# A nanobody against a helix-and-strand surface of a bacterial oxidoreductase

A glutamate stood out from one helix of the target, a bacterial oxidoreductase, and the starting nanobody surrounded it with arginine and tyrosine side chains. Beside that helix ran a strand, followed by a loop and a largely nonpolar helical patch.

Target sequence: MPDTLPLKDKIAFISGASRGIGAATAKALASKGAHAILSARTISGLEKTHDEIVAAGGAATIMPLDFKKEAHLDALGPTIFERFGQLDILIGNAASLGGLRPIGHTSPKVWEDTFKVNVHANYALIRTLDPLLRQSEAGRAVFISSQMAQFAEPFWGLYAATKTALNAMVLTYAAETVSPNLKANLFDPGTVNTKMLEEAYPGGYPDEQDLIDIKVVANKIVDCCLPDFVEHGKIIRAH

Starting nanobody: DVQLQASGGGSVQAGGSLRLSCVASQNISRFFNLGWYRQVPGSQRERVALIAILLIHYAGSVEGRFTISRDNAKNSIYLQMNNLKPEDSAVYYCRALDVRNYWGQGTQVTVSS

The predicted pose of the binder on its target:
């Protein structure tokens, strides 16, 4: 008999859960039995994702958080332990595009803020949540990366630099992980119709045939979180 | 199951104060998110204040005038409303959420000019 709730009793933390890939992934995890802890800055978006999960019979908790504020992130691990006693799944999805400009014309503030969200926040998540993930019988950490980390594309330099740094950090974290139960990977979602894509292409993305269905992407991310998943220290691609 | 009982509404002159209370049937220390919302007939329910686990949020229209608090020993959530304005008139609802949404029944606040 197939297991319809393979993530029953698992606790998942999803950053950037108010919309886009984060919201879709949180709903998919909850549909498999996980309790989804939904985190983002936008409270209304978190409430929407929460209400959709609950209406579908799933379990969720909102945890509004500004990923540029390191002190808030430092409290996260102790807080999750106090309230849930465990953490099994980490989805590091929150990201900022930072605008598309030549590297030499990007303001220092925009540069710093984009790194805070895309890199520093994920480092803080690893630092505060790693102890909980190691205690899980099947710990899973998945960080949402980008194909832009693998190509030199004009105007994408800030975003690409942050995703390249993220790749290096997570691959190193995976290499340092000696526990056989904890698997850490990056996930490249390809091109998905999200608010970030709209920011990158205000007139519309020109190659609509290249868009990947967000539900397909979310389901593939959930596959990386299953107890029988075997990959470790990889960049896993939707495409 | 959690039951929420809201009280403290009433009529007050502009510039006045009211304190809303919401008593829970279970220990509220277990809830991550406790809030007050309001609704004027014909409008959507609006978030007024939210205690979240790592922050407290206020709607811009009430910031500096309203204060949300919790008293875990009394299983209670409060909304202190100062310097009330006629536009604050609404039905106010408390909310507790964890795995599910729990809503109190509304309490009417009426502010006369």
């Amino acid at each position: 008999m197939p297991d319809t709730l393979p993530l029953k009793d698992k606790i998942a933390f999803i950053s950037g859960a108010s919309r886009g890939i984060g919201a879709a992934t949180a709903k998919a995890l909850a549909s498999k039995g996980a309790h989804a802890i939904l985190s983002a800055r936008t409270i209304s978006g978190l409430e929407k994702t929460h209400d959709e999960i609950v209406a579908a019979g799933g379990a969720a908790t909102i945890m509004p958080l500004d990923f540029k504020k390191e002190a808030h992130l430092d409290a996260l691990g102790p807080t999750i332990f106090e309230r849930f006693g465990q953490l099994d799944i980490l989805i590091g999805n929150a990201a900022s595009l930072g605008g598309l400009r030549p590297i030499g014309h990007t303001s220092p503030k925009v540069w710093e803020d984009t790194f805070k969200v895309n890199v520093h926040a994920n480092y803080a998540l690893i630092r505060t949540l790693d102890p909980l993930l190691r205690q899980s019988e099947a710990g899973r950490a998945v960080f949402i990366s980008s194909q832009m980390a693998q190509f030199a594309e004009p105007f994408w330099g800030l975003y690409a630099a942050t995703k390249t740094a993220l790749n290096a950090m997570v691959l190193t974290y995976a290499a340092e992980t000696v526990s056989p139960n904890l698997k850490a990977n990056l996930f490249d979602p390809g091109t998905v119709n999200t608010k970030m894509l709209e920011e990158a292409y205000p007139g519309g993305y020109p190659d609509e045939q290249d868009l990947i269905d967000i539900k397909v992407v979310a389901n593939k991310i959930v596959d990386c979180c299953l107890p029988d998943f075997v990959e470790h220290g990889k960049i896993i691609r939707a495409h | 199951d959690v039951q929420l009982q809201a009280s403290g509404g009433g009529s007050v002159q502009a510039g006045g104060s009211l304190r809303l209370s919401c008593v829970a049937s279970q220990n509220i220390s277990r809830f991550f998110n406790l809030g007050w919302y309001r609704q004027v007939p014909g409008s959507q329910r609006e978030r007024v204040a939210l205690i979240a686990i790592l922050l407290i949020h206020y709607a811009g229209s009430v910031e500096g005038r309203f204060t949300i608090s919790r008293d875990n020993a009394k299983n209670s959530i409060y909304l202190q409303m100062n310097n009330l304005k006629p536009e604050d008139s609404a039905v106010y609802y408390c909310r507790a959420l964890d795995v599910r949404n729990y809503w109190g029944q509304g309490t009417q606040v009426t502010v006369s000019s």

Numbering runs sequentially along each chain and follows no antibody scheme. The structures and effects on binding described here are presumably reasonable computed guesses, and none was measured.

The glutamate was the target's E47. It accepted a hydrogen bond from the nanobody's framework Y37 and formed salt bridges with framework R47 and CDR3's R95, which also paired with the target's D51. CDR1 lay across the target's strand at T61 and I62, while CDR2 covered its nonpolar residues from M63 to T79. Each variant was built on the best design so far, called the incumbent, and compared with it. All substitutions were in the nanobody.

## The binder's loops and the target's helices

In terms of predicted binding, I53→Y in CDR2 was a large step backward from the incumbent. The isoleucine had rested against the target's M63 and T79, whereas the tyrosine variant could not be placed reliably on the target. A compact aliphatic side chain suits such neighbours, and a longer ring tipped with a hydroxyl may not have fitted between them.

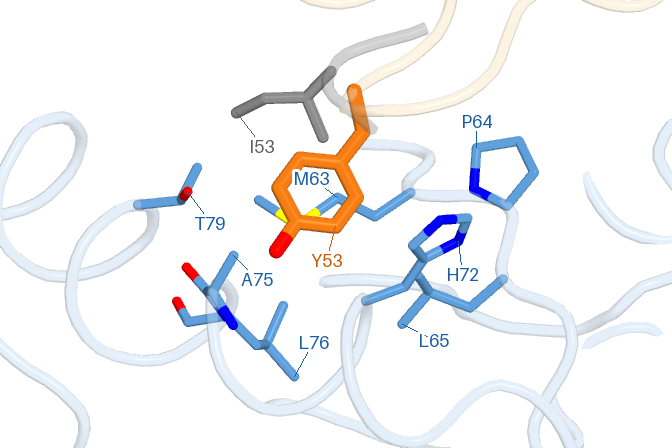
The I53→Y substitution near the target's M63, L76 and T79, with the old side chain in gray, the new one in orange and target residues in blue. In every panel, a dashed line is a polar contact in that particular model; the description keeps to bonds found in a majority of the models.

Modelled binding by the N101→V variant, altered in CDR3, trailed that of the incumbent by a wide margin. The asparagine had donated a hydrogen bond to the target's D51, and with valine no dependable arrangement of the complex emerged. Valine is similar in size but has no donor in its side chain, so the likely cost was the loss of a polar partner for the carboxylate.

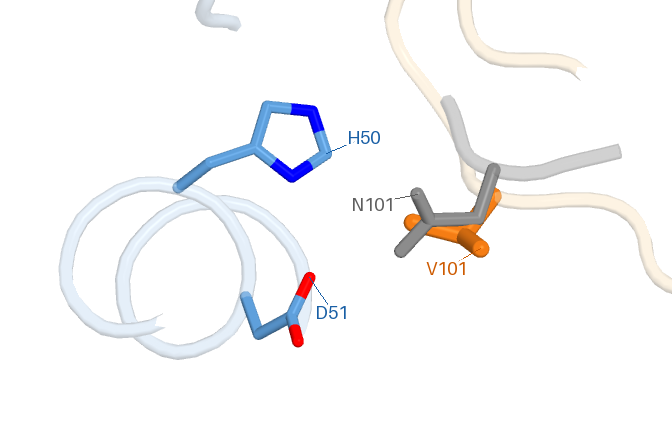
The N101→V substitution beside the target's H50 and D51.

In silico, F31→P in CDR1 together with L50→T in CDR2 was expected to lower affinity sharply. F31 had only grazed the target's R83, and the binder's L50 had only brushed the target's I43, yet the variant's position on the target was uncertain. Such light contacts hardly explained the result. Proline might have distorted CDR1, or threonine might have unsettled the base of CDR2, but the two effects could not be separated.

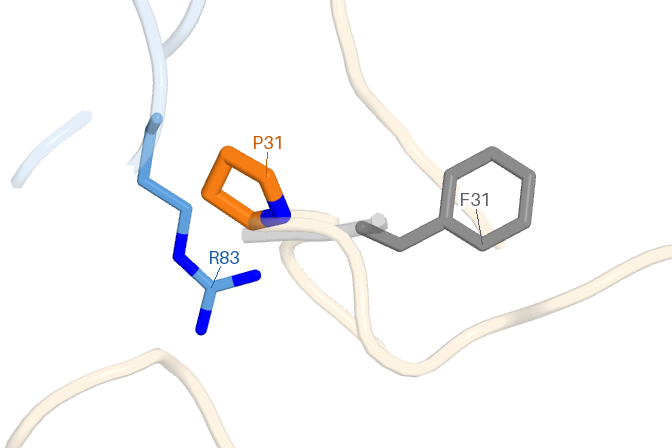
The F31→P substitution near the target's R83, with the variant laid onto the earlier design's pose.

The pairing of F31→Y in CDR1 with L54→S in CDR2 was predicted to disfavor binding strongly. F31 had made only its glancing contact with the target's R83, but L54 had nestled against the target's L65 and L76. The variant yielded no trustworthy complex. A small polar serine is a poor partner for leucines, which made it a plausible culprit, although the tyrosine may also have contributed.

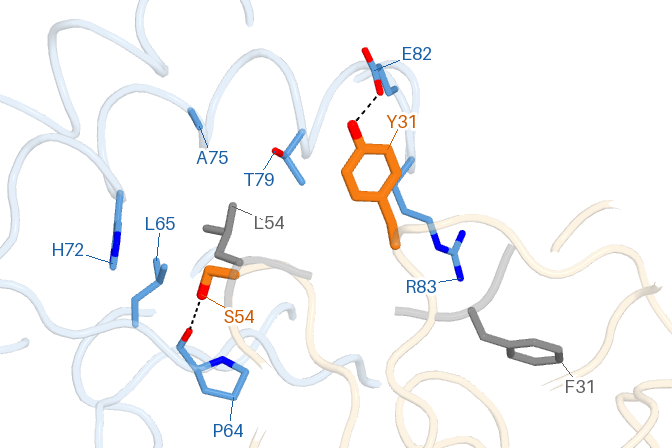
The L54→S and F31→Y substitutions, with target residues including L65, H72, A75 and R83.

In terms of computed binding, L54→F in CDR2 was an improvement over the incumbent. The phenylalanine kept the leucine's contacts with the target's L65 and L76 and also reached its M63, H72 and A75. The target's M63 meanwhile lost contact with the binder's I53 and gained it with F32. The broad, nonpolar ring probably covered this patch more completely than leucine had. The F54 variant became the incumbent.

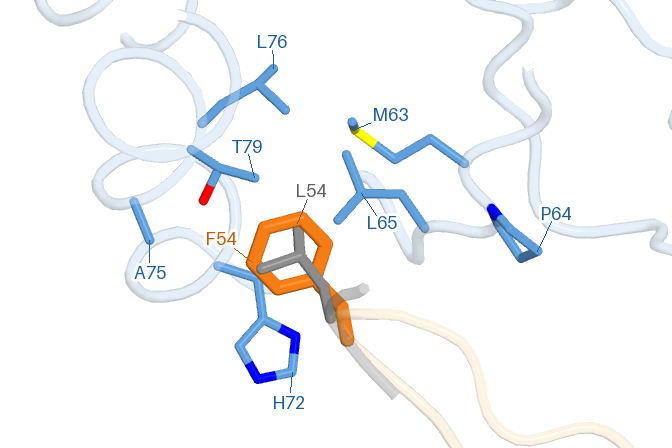
The L54→F substitution among the target's M63, L65, H72, A75 and L76.

## The target's strand and the loop beyond it

Predicted binding by the N33→S variant, changed in CDR1, fell far behind that of the incumbent. The asparagine had lain against the target's I62 and formed a hydrogen bond with its backbone. With serine, the nanobody found no convincing placement. Serine can also form hydrogen bonds, but it is shorter and may have been unable to reach the strand.

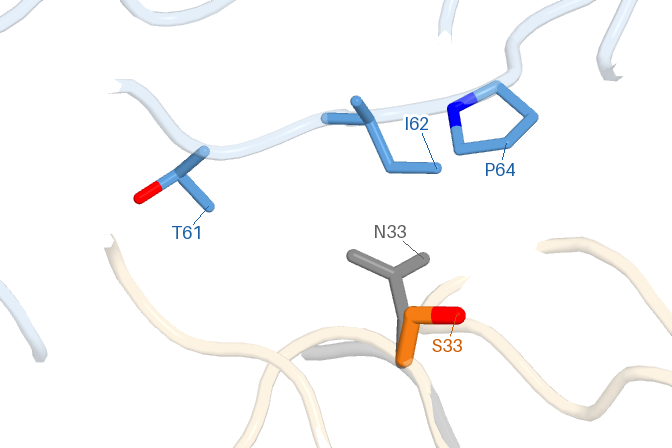
The N33→S substitution near the target's T61, I62 and P64, with the variant laid onto the earlier design's pose.

In silico, V99→L in CDR3 was expected to reduce affinity greatly. Valine had touched both H35 and A59 of the target, while leucine retained only H35. Elsewhere, the binder's F54 picked up a contact with the target's T79. These small shifts did not fully account for so large a drop, but the longer side chain may have held CDR3 away from the strand.

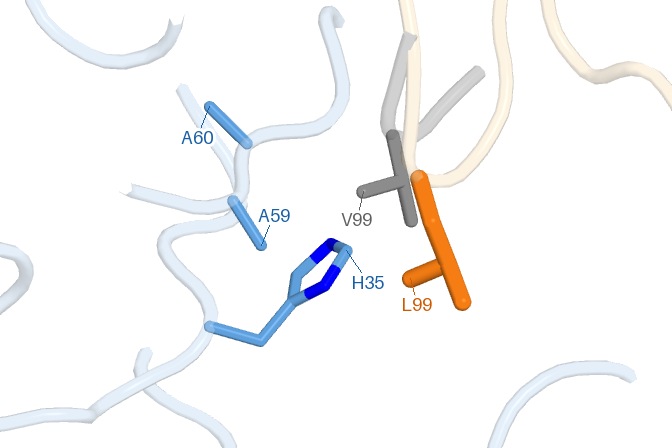
The V99→L substitution beside the target's H35, A59 and A60.

The CDR1 substitution N33→L was predicted to weigh heavily against binding. Leucine is close to asparagine in size and shape, but its side chain cannot reproduce the hydrogen bond to the backbone of the target's I62, and the modelled complex was unreliable. Taken with the serine variant, this suggested that the position needed both reach and a polar tip. An exposed strand offers backbone groups that are costly to bury without a partner.

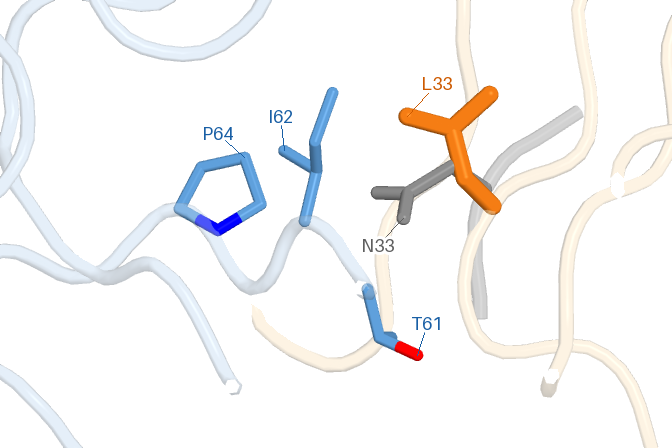
The N33→L substitution next to the target's T61, I62 and P64.

In terms of modelled binding, H57→L in CDR2 combined with V99→W in CDR3 was a major setback relative to the incumbent. H57 had leaned on the target's I43, and V99 on its H35 and A59. No new contacts could be assigned with confidence. Crowding by tryptophan would be consistent with the leucine result at position 99, but the loss of the histidine could also have mattered.

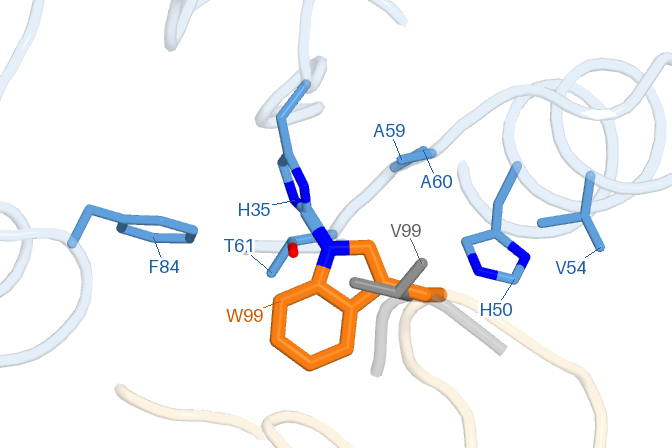
The V99→W substitution, with target residues including H35, H50, A59, T61 and F84.

Computed binding by the variant carrying F54→Y and L55→W, both in CDR2, lagged far behind that of the incumbent. F54 had occupied the patch around the target's L65 and L76, and L55 had sat against its P64. The variant did not settle into a credible complex. The added hydroxyl may have been unwelcome on a mostly nonpolar surface, or the tryptophan too bulky beside the proline, and neither substitution was tried alone.

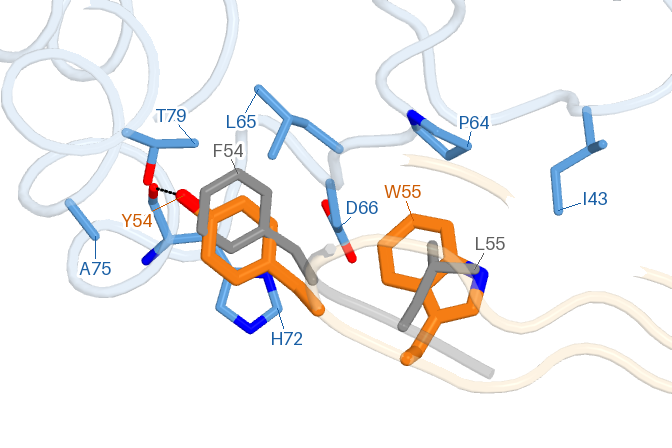
The F54→Y and L55→W substitutions, with target residues including P64, L65, H72 and A75.

In silico, V99→A in CDR3 was expected to raise affinity for the target. Alanine gave up the valine's contacts with the target's H35 and A59, and its backbone instead formed a hydrogen bond with the backbone of the target's A60. Nearby, the binder's L97 lost contact with the target's H50. Trimming the side chain apparently let the main chains approach each other, which also fitted the poor predictions for the leucine and tryptophan variants. A99 was carried forward alongside F54.

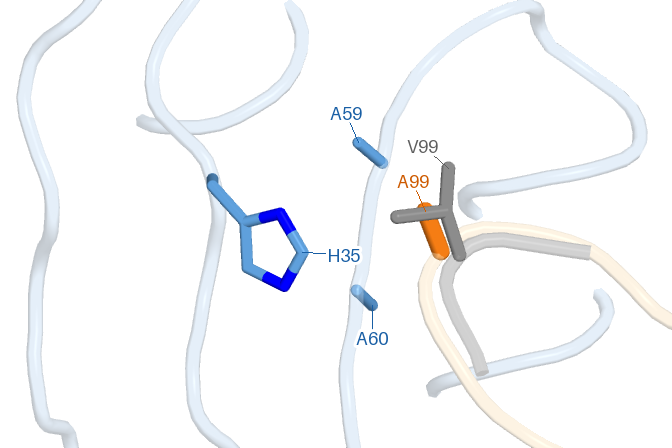
The V99→A substitution beside the target's H35, A59 and A60.

## Across the three CDRs

Y58→I within CDR2 had a roughly neutral predicted influence on binding. Neither the tyrosine nor the isoleucine made a persistent contact with the target, so there was presumably little to gain or lose at the interface. The incumbent kept its tyrosine.

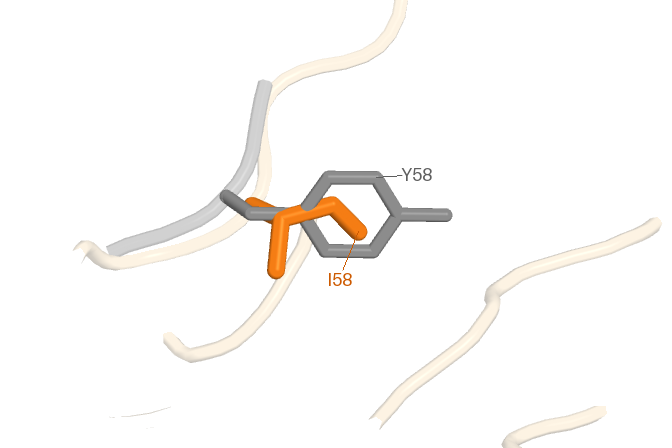
The Y58→I substitution, with no target residue close enough to be drawn.

In terms of predicted binding, R30→G in CDR1 together with L97→M in CDR3 was an advance on the incumbent. The backbone of R30 had formed a hydrogen bond with the target's R83, but its side chain had brought a second positive charge close to that arginine. Glycine preserved the bond and removed the charge. At position 97, leucine had contacted the target's I62, while the longer, more flexible methionine reached both I62 and the target's H50. Relief of repulsion and fuller packing were both plausible, and neither could be credited alone. G30 and M97 both entered the incumbent.

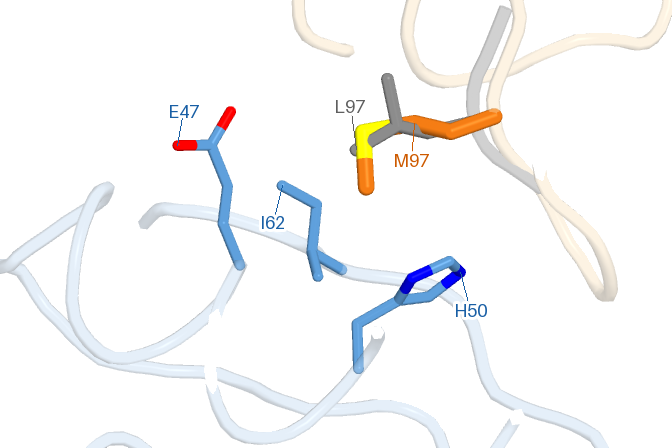
The L97→M substitution among the target's E47, H50 and I62.

Modelled binding by the N101→I variant, altered in CDR3, fell well short of that of the incumbent. Isoleucine made a contact with the target's H50 but forfeited the hydrogen bond to its D51. The binder's G30 and R47 also lost their hydrogen bonds to the target's R83 and S44, respectively, and its F32 parted from the target's T79. As with valine, a nonpolar residue seemed unable to stand in for asparagine, and the distant losses suggested that the whole nanobody had shifted.

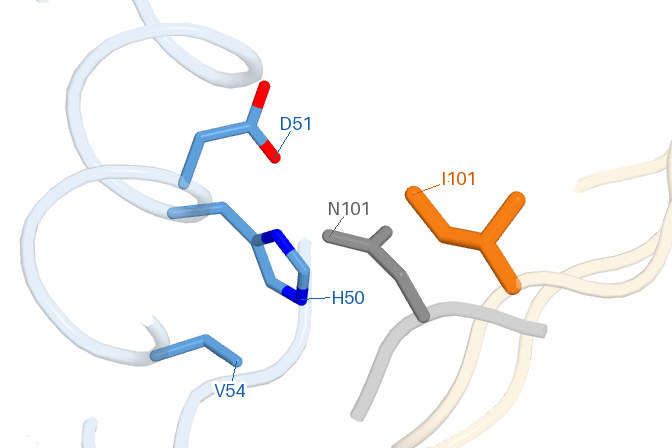
The N101→I substitution near the target's H50, D51 and V54.

In silico, F32→A in CDR1 was expected to leave affinity about the same. The phenylalanine had spread across the target's T61, M63, T79, R83 and F84, whereas alanine only skimmed T61 and R83. The contacts did not explain why so much packing could be removed at so little apparent cost, a reminder that touching the target widely need not mean contributing much. The incumbent retained F32.

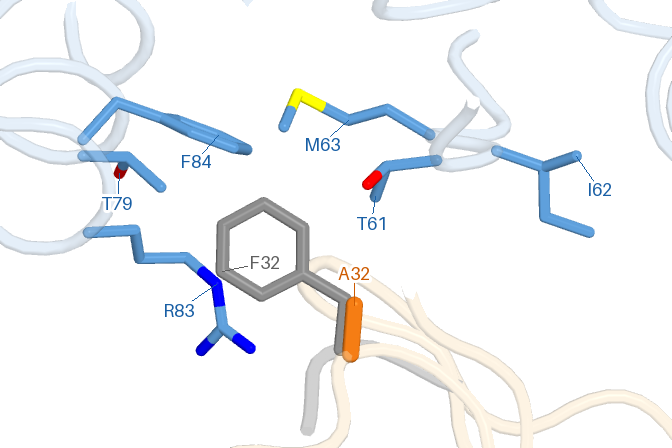
The F32→A substitution, with target residues including T61, M63, T79, R83 and F84.

## The interface as a whole

The best design overall carried R30→G, L54→F, L97→M and V99→A. Its interface was modelled with confidence, and it was predicted to bind far better than the starting nanobody.

Final nanobody: DVQLQASGGGSVQAGGSLRLSCVASQNISGFFNLGWYRQVPGSQRERVALIAIFLIHYAGSVEGRFTISRDNAKNSIYLQMNNLKPEDSAVYYCRAMDARNYWGQGTQVTVSS

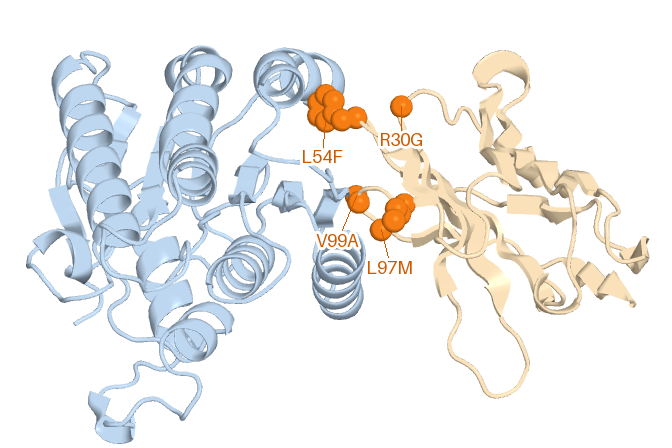
The whole final complex, with the target in pale blue, the binder in pale orange and the side chains that differ from the start as orange spheres.

The predictions favored a binder that answered the target's polar groups precisely. Asparagine was preferred at binder position 33, facing the backbone of the target's I62, and at 101, facing its D51. The binder's Y37, R47 and R95 met the target's E47, and its D98 paired with the target's R83 in the final complex, although none of these was varied.

On the nonpolar patch, the predictions favored phenylalanine at binder position 54 and the compact isoleucine at 53. Position 99 did best with a small side chain that let its backbone meet the target's A60. Glycine at 30 and methionine at 97 were favored as a pair, while positions 32 and 58 tolerated the one replacement tried at each.

The changes to avoid, by these predictions, were nonpolar residues at binder positions 33 and 101, a shortened side chain at 33, tyrosine at 53 and added bulk at 99. More tentatively, they argued against a hydroxyl at 54 and a positive charge beside the target's R83.